# Editing a nanobody against Excinuclease ABC subunit A

Target, Excinuclease ABC subunit A: MIKSFSDKETRALFEGRRVRRFQAIEAQAARRLQFLDSATRIEDLMLRPSHRFEALSGKRKGQYSIRINDQWRLCFRFADGDAFDVEIVDYH

Starting nanobody (VHH), numbered sequentially like the target: EVQLVESGGGVVQPGGSLRLSCAASGFTFSERFMYWYRQAAGIERELIASINRDGLTAYVDSVKGRFTISRDNSENTMYLQMNSLRAEDTGLYYCAAWGDDDDPDDDDNLYWGQGTLVTVSS

Backbone model:
């Protein structure tokens, strides 16, 4: 379950509001956010090949990502069945 | 030109062990997310284990603690060590590699091996 966001725009989209920055990816981002919210275990996130679950490094060490599409990802921390600091990130 | 060839299947007693191998060619193995699937008679293939390019692994509950996925990037080979085998582990075991087509909602974008049969006799 998603417990926190690291930015207001990602939270707004999750809450069903339109976000201009995410207009082109709205449906895909919403599906990925719902997937992340429904997860209860790390294995739920890791066992979906199309999402390309990865542990991040560098400035995002301690975070994970799943992809929204070729350009955008959800980045987040995951502990005890909950997701924290959820953010839609442009990975291009 | 992508090829995945499984080996190591066979007949084993309950509680026994087998080690499966998947020899890969036709792509950059070290960059590829790899998977093991299995299929029992009359049911759909199921994903049982995954290993990403950084060696991070995941397992479904039915095999966790009994099976170990691993990779050797210098030999372009993935492995599945299967311990404490049970009758319900009987099935055709497939090696799979993440494909190049990037539909983020399609988990079936995979290259497949032909499978190797594992039979756990009771």
């Amino acid at each position: 379950m998603i417990k926190s966001f690291s930015d207001k725009e990602t939270r707004a989209l999750f809450e069903g509001r339109r976000v201009r920055r995410f207009q082109a990816i709205e449906a895909q981002a919403a599906r990925r956010l719902q997937f992340l919210d429904s997860a209860t275990r790390i294995e739920d996130l890791m066992l979906r090949p199309s999402h390309r679950f990865e542990a991040l490094s560098g400035k995002r060490k301690g975070q994970y990502s799943i992809r929204i599409n070729d350009q955008w990802r959800l980045c987040f921390r995951f502990a005890d069945g909950d997701a924290f600091d959820v953010e839609i990130v442009d990975y291009h | 030109e992508v090829q995945l060839v499984e080996s190591g299947g066979g007949v084993v007693q309950p509680g026994g062990s087998l080690r499966l191998s998947c020899a890969a060619s036709g792509f950059t193995f070290s960059e590829r997310f790899m998977y093991w699937y299995r299929q029992a008679a009359g049911i759909e293939r199921e994903l049982i284990a995954s290993i990403n390019r950084d060696g991070l692994t995941a397992y479904v509950d039915s095999v966790k603690g009994r099976f170990t996925i691993s990779r050797d990037n210098s030999e372009n080979t993935m492995y599945l060590q299967m311990n404490s085998l049970r009758a319900e582990d009987t099935g055709l075991y497939y090696c799979a590699a993440w494909g190049d087509d990037d539909d983020p909602d399609d988990d079936d974008n995979l290259y497949w091996g032909q499978g190797t049969l594992v039979t756990v006799s009771s």

All structures and outcomes here are computed rather than measured, with the effect of each edit inferred from a prediction of the complex.

## G99P in the starting design

G99P, in the binder's CDR3, is predicted to bind worse than the starting design. G99 has no consistent contact with the target, and the proline variant cannot be placed reliably on it, so contacts do not explain the loss. Glycine allows a wide range of backbone angles and proline very few, which suggests that the loop, with its present sequence, does not accommodate the restriction. The starting design remains the running best.

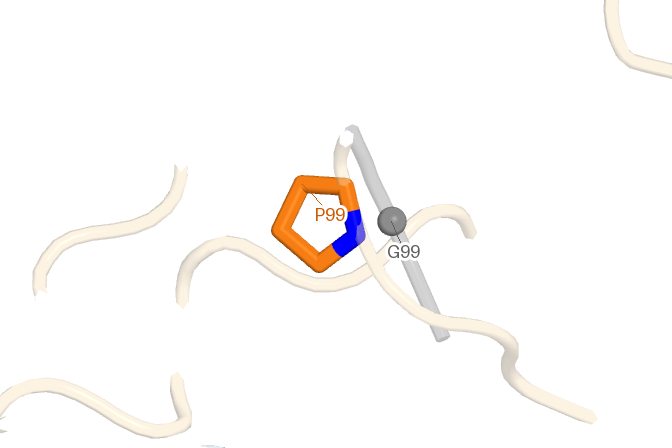
G99P, with no target residue near enough to draw; close-ups show the old side chain in gray, the new one in orange and target residues in blue. The close-ups each come from a single predicted structure, whose polar contacts are dashed; a bond that most other predictions lack is treated as absent in the text.

## D107L

With D107L, the nanobody is predicted to bind far worse. In the running best, this CDR3 aspartate forms a salt bridge with target R48, rests against R48 and P49, and hydrogen-bonds to both the side chain and the backbone of target S50.

Leucine has a similar branched shape, but its side chain carries no charge and cannot accept a hydrogen bond. The variant has no dependable modelled position on the target, so the likely cause, loss of this polar network, is inferred from the old contacts alone. D107 stays.

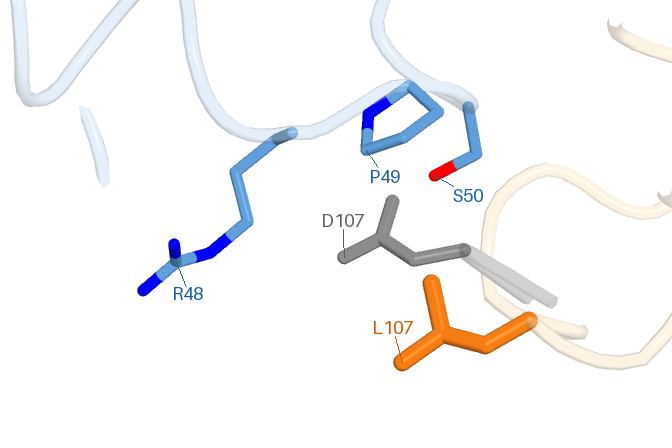
Binder edit D107L beside target R48, P49 and S50.

## Y35M

The CDR1 edit Y35M gives a variant that is predicted to bind worse. Binder Y35 lies against target P49, and methionine still reaches that residue. The surrounding contacts shift, however: binder F33 leaves target E54 and picks up M46 and P49, binder N52 meets M46, and binder A58 loses target L47.

Aromatic rings stack well against proline. A flexible methionine may offer a poorer surface and let its neighbours settle less favorably. The edit is dropped.

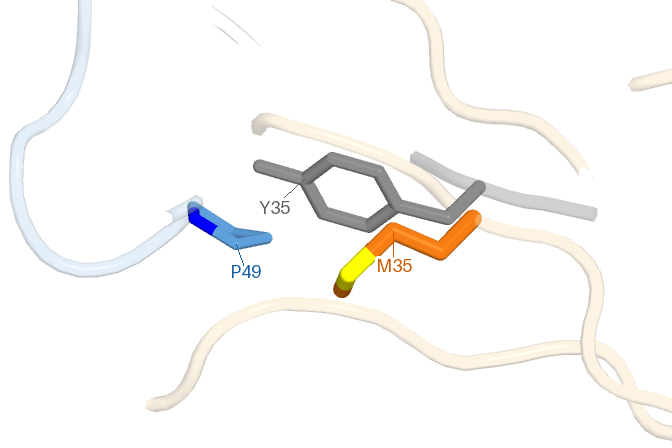
Y35M on the binder, shown with target P49.

## Y35F in the starting design

Y35F is predicted to bind about as well as the running best. Phenylalanine keeps the contact with target P49, and the only difference elsewhere is that binder R53 no longer sits close to the like-charged target R52. Set beside Y35M, this suggests that the ring is the useful part of the tyrosine and that its hydroxyl adds little. With no clear gain, Y35 is retained.

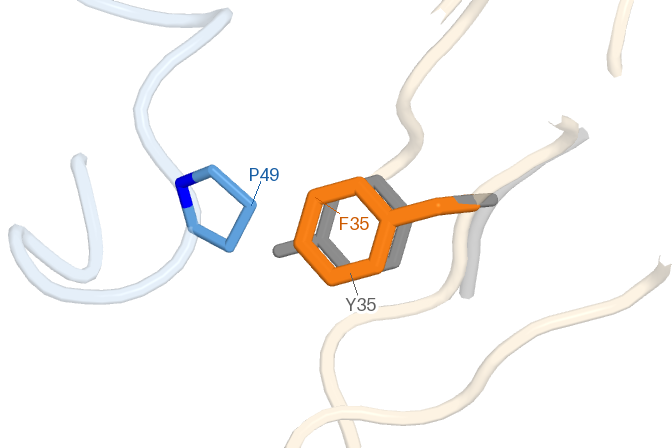
The binder's Y35F edit next to target P49.

## D107T

Placing threonine at CDR3 position 107, D107T, yields a nanobody predicted to bind worse. The complex is too uncertain to assign new contacts. Threonine can form hydrogen bonds, which may be why it costs less than leucine, but it cannot replace the aspartate's salt bridge to target R48. Both results are consistent with a need for a carboxylate between target R48 and S50, and the running best is unchanged.

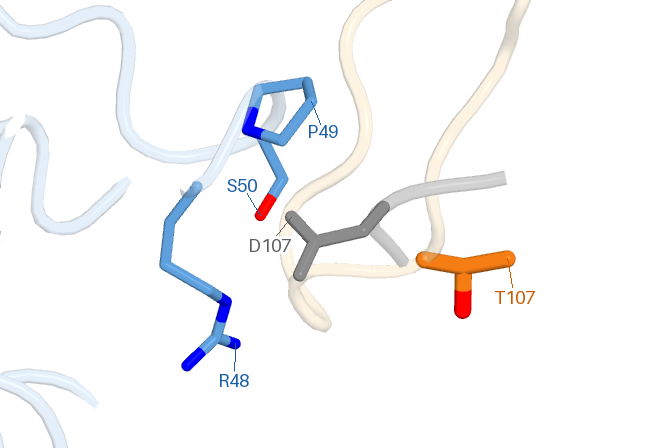
D107T, with the variant laid onto the earlier design's pose beside target R48, P49 and S50.

## R53D

The charge reversal R53D, in CDR2, is predicted to bind worse. Binder R53 has mixed surroundings, forming a salt bridge with target E54 while lying near the positive target R52. An aspartate could in principle pair with R52, but it gives up the bridge and adds negative charge near E54, which already has binder D54 close by. No reliable arrangement emerges for the variant, so this balance is an inference. R53 is kept.

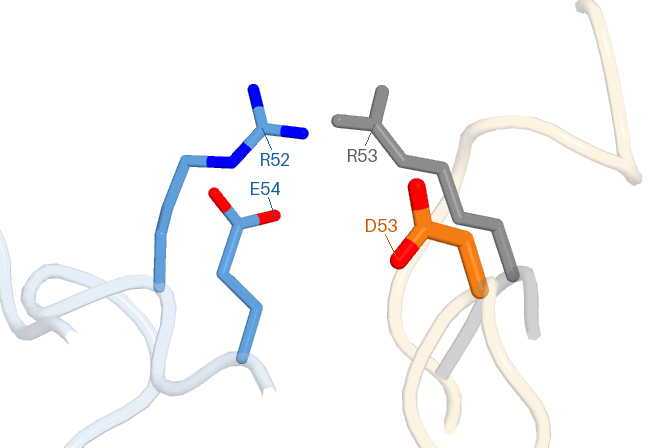
Binder edit R53D with target R52 and E54.

## A58M

A58M, also in CDR2, is predicted to bind far worse. The alanine's methyl group sits against target M46 and L47, a hydrophobic patch on a helix. Methionine is hydrophobic too, but much longer, and the prediction finds no convincing way to dock the variant. A plausible reading is that the two surfaces already meet closely here and leave no room for a larger side chain. The starting design is still the running best.

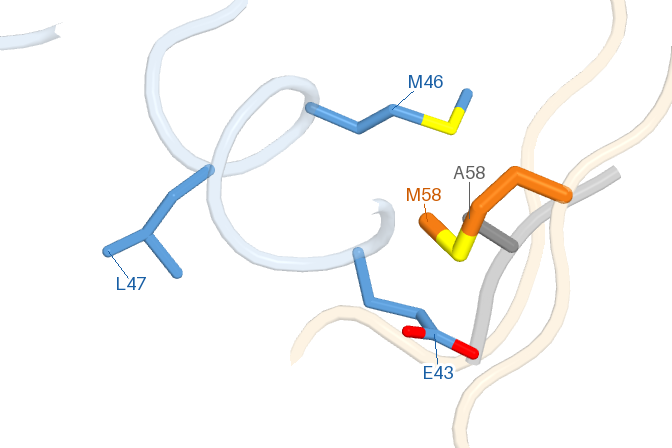
A58M on the binder, facing target E43, M46 and L47.

## W98R

The CDR3 edit W98R is predicted to bind better. Tryptophan rests on target P49 and S50, and arginine preserves both contacts, as its long aliphatic stem allows. The new charge lies near target R67, and binder R53 now comes near target R73.

Both new pairings are between like charges, so the contacts do not account for the gain. One possibility is that arginine helps organize a CDR3 rich in aspartates while still covering the same piece of target. The W98R variant becomes the running best.

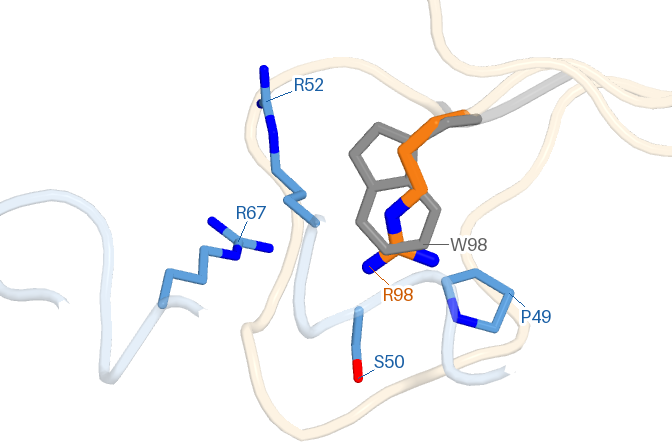
Binder edit W98R among target P49, S50, R52 and R67.

## G99P alongside R98

Added to the W98R design, G99P is predicted to bind better. Where glycine has no lasting target contact, the backbone of P99 hydrogen-bonds to target R52. Further along CDR3, binder D105 gains a hydrogen bond to target Q28, while binder P104 loses its contact with I68.

The same edit is unfavorable beside W98, so its effect depends on the neighbouring residue. Proline may stabilize a loop shape that suits the target when position 98 is arginine but is awkward with tryptophan. The running best now carries W98R and G99P.

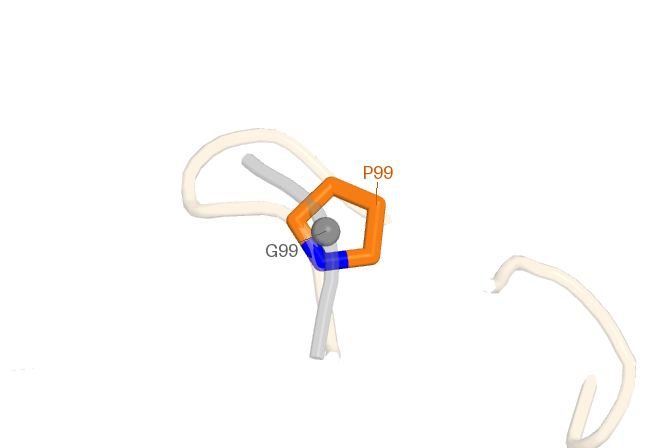
G99P in the binder carrying R98, with no target residue close enough to be shown.

## F33L

With F33L in CDR1, the variant is predicted to bind far worse than the running best. Binder F33 lies against target R52 and E54. Leucine keeps R52 but touches F53 in place of E54, and the salt bridge from binder framework residue K64 to target E43 disappears.

A flat aromatic face can cover the long side chains of arginine and glutamate in a way that a smaller, branched group may not. The loss of a separate salt bridge also hints at a shift in how the nanobody sits. F33 stays.

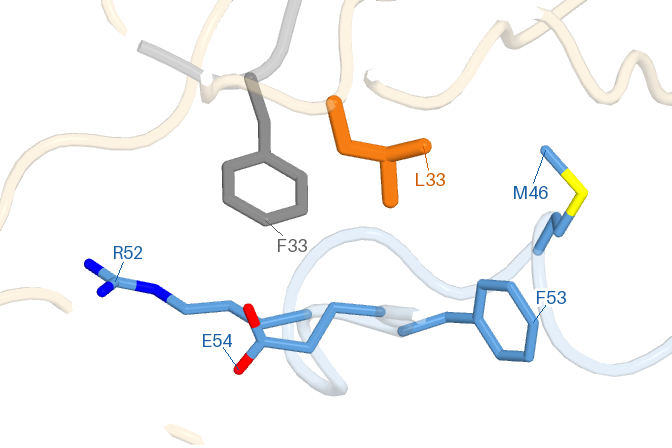
F33L on the binder, with target M46, R52, F53 and E54.

## P104S

P104S, in CDR3, is predicted to bind far worse. The proline nestles against target R67 and N69 on a strand, while its backbone hydrogen-bonds to target R32 and S50. Serine replaces all of this with a backbone hydrogen bond to R67, and binder D102 loses its salt bridges to target R52 and R67.

Some contacts appear, including hydrogen bonds from the backbone of binder D103 to target R67 and from binder S50 to the backbone of target M46, but they evidently do not compensate. P104 probably both supplies a packing surface and shapes the loop so that D102 reaches its partners. The edit is not carried forward.

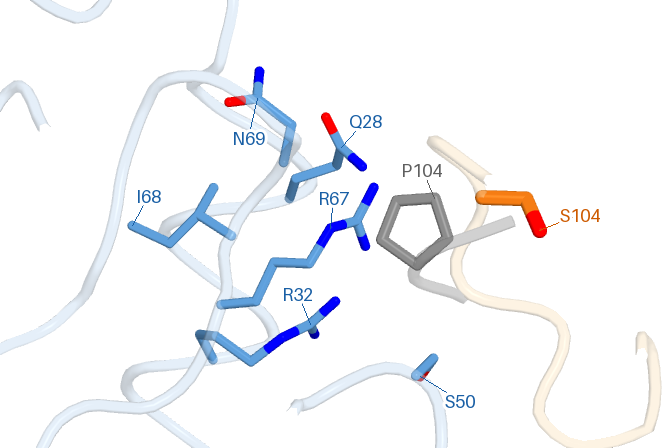
Binder edit P104S surrounded by target Q28, R32, S50, R67, I68 and N69.

## D102F

The D102F variant is predicted to bind far worse. This CDR3 aspartate forms salt bridges with target R52 and R67, although it also lies near the negative target D70. Phenylalanine makes contact with target S50, R52 and R67 but cannot balance the arginines' charge. Binder R98 also comes away from target S50, and binder P104 from R67.

Charge pairing appears to be worth much more here than added hydrophobic surface or relief from D70. The running best keeps D102.

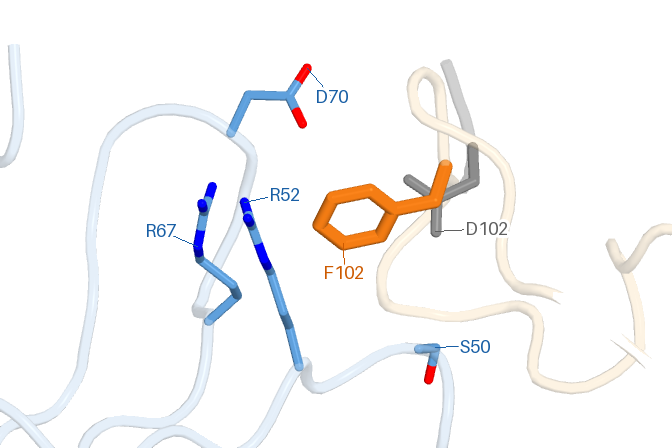
D102F on the binder, shown with target S50, R52, R67 and D70.

## R98M

Changing CDR3 position 98 to methionine, R98M, gives a design predicted to bind worse. Methionine keeps target P49, trades S50 for R52 and removes the like-charge pairing with R67. Elsewhere, binder L56 loses target M46 and F53, binder F33 picks up F53, and binder D105 loses its hydrogen bond to Q28.

Removing an apparent repulsion is therefore no guarantee of improvement. Arginine is favored over both tryptophan and methionine in their respective backgrounds, perhaps because its charged tip helps position the acidic loop. R98 is retained.

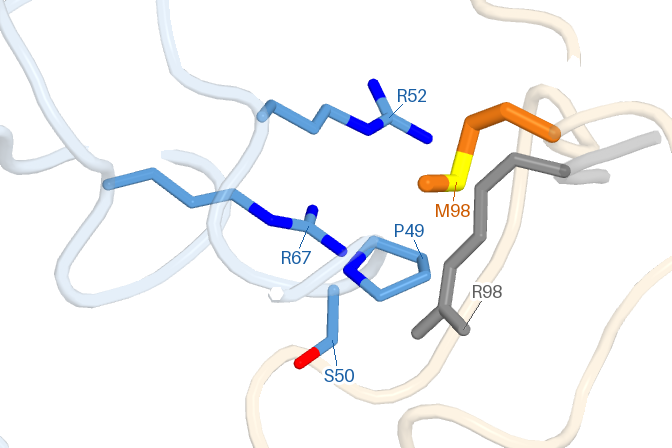
Binder edit R98M near target P49, S50, R52 and R67.

## Y35F alongside R98 and P99

On the design carrying W98R and G99P, Y35F leaves predicted binding essentially unchanged. Either ring lies on target P49, and no other contact changes. The hydroxyl of this CDR1 residue thus seems dispensable in both backgrounds. The running best keeps its tyrosine.

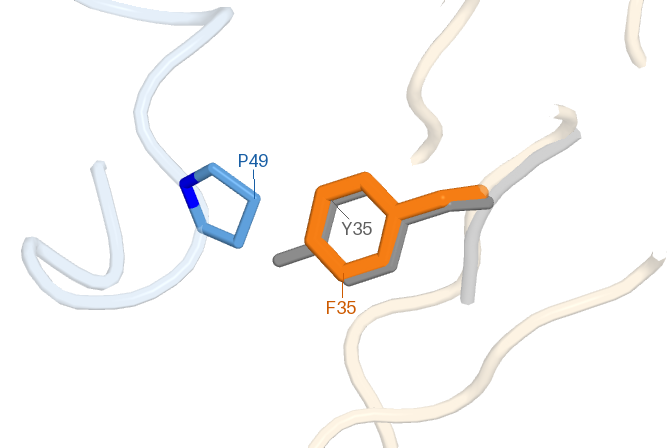
Y35F in the binder carrying R98 and P99, beside target P49.

## A58S

A58S is predicted to bind far worse. Serine adds only a hydroxyl to the CDR2 alanine that touches target M46 and L47, yet the variant has no trustworthy modelled placement. Burying a polar group against these nonpolar side chains would probably cost it its water without supplying a partner. Together with A58M, the result suggests that this position needs to be both small and nonpolar. A58 stays.

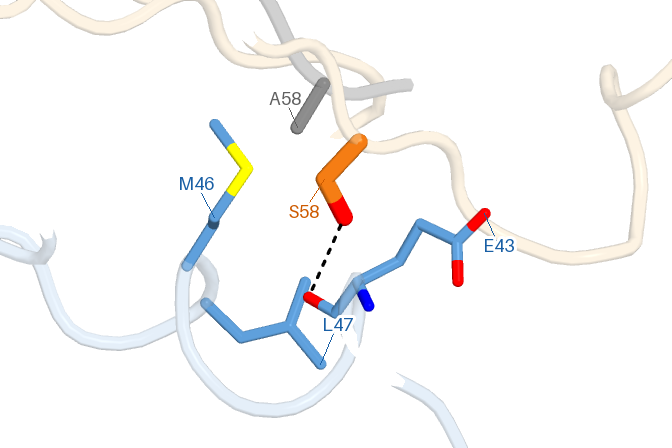
Binder edit A58S opposite target E43, M46 and L47.

## D54S

With D54S in CDR2, the nanobody is predicted to bind better. The aspartate's only interaction with the target is an unfavorable closeness to E54. Serine makes no persistent target contact, and the rest of the interface is unchanged.

The gain most likely comes from removing repulsion next to the salt bridge between binder R53 and target E54. Unlike binder D102 or R98, D54 has no useful target contact to lose along with its charge. The edit joins the running best.

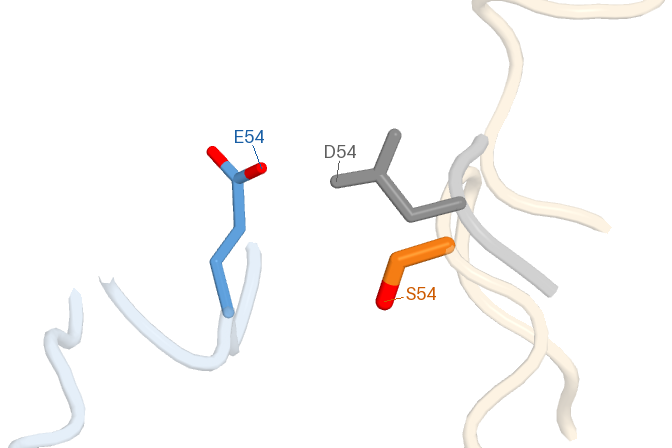
D54S on the binder, with target E54.

## The design with D54S, W98R and G99P

The best design overall carries D54S, W98R and G99P. It is predicted to bind far better than the starting nanobody, and its interface is modelled with confidence.

Final sequence: EVQLVESGGGVVQPGGSLRLSCAASGFTFSERFMYWYRQAAGIERELIASINRSGLTAYVDSVKGRFTISRDNSENTMYLQMNSLRAEDTGLYYCAARPDDDDPDDDDNLYWGQGTLVTVSS

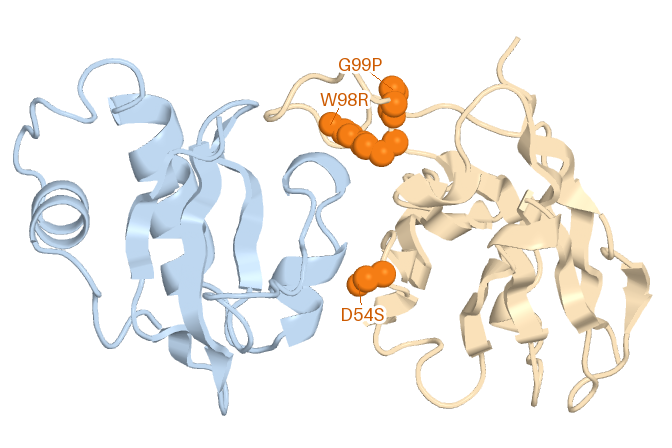
The whole final complex, with the target in pale blue, the binder in pale orange and the side chains changed by D54S, W98R and G99P as orange spheres.

## What the predictions favor against this target

The predictions favor an acidic, well-shaped CDR3 facing the target's arginines. Binder D107 pairs with target R48 and hydrogen-bonds to S50, and binder D102 pairs with R52 and R67. Binder D105 reaches target R31, R32 and Q28, though no variant tests it. Proline is favored at binder position 104, arginine at 98, and proline at 99 once that arginine is present.

Along the target stretch from M46 to E54, the preferred binder has aromatic rings at 33 and 35, with tyrosine or phenylalanine serving equally at 35, and a small nonpolar alanine at 58. Near target E54, it has a positive residue at 53 and a neutral one at 54. Binder framework residues D61 and K64 add modelled salt bridges to target R41 and E43, also untested.

The changes to avoid are removing the carboxylates at binder positions 102 and 107, replacing P104, swapping the rings at 33 or 35 for nonaromatic side chains, adding bulk or polarity at 58, and placing negative charge beside target E54. A nearby like charge looks worth removing when the residue offers the target nothing else, but in these predictions it is better left alone when the same residue also makes a salt bridge or packs against the target.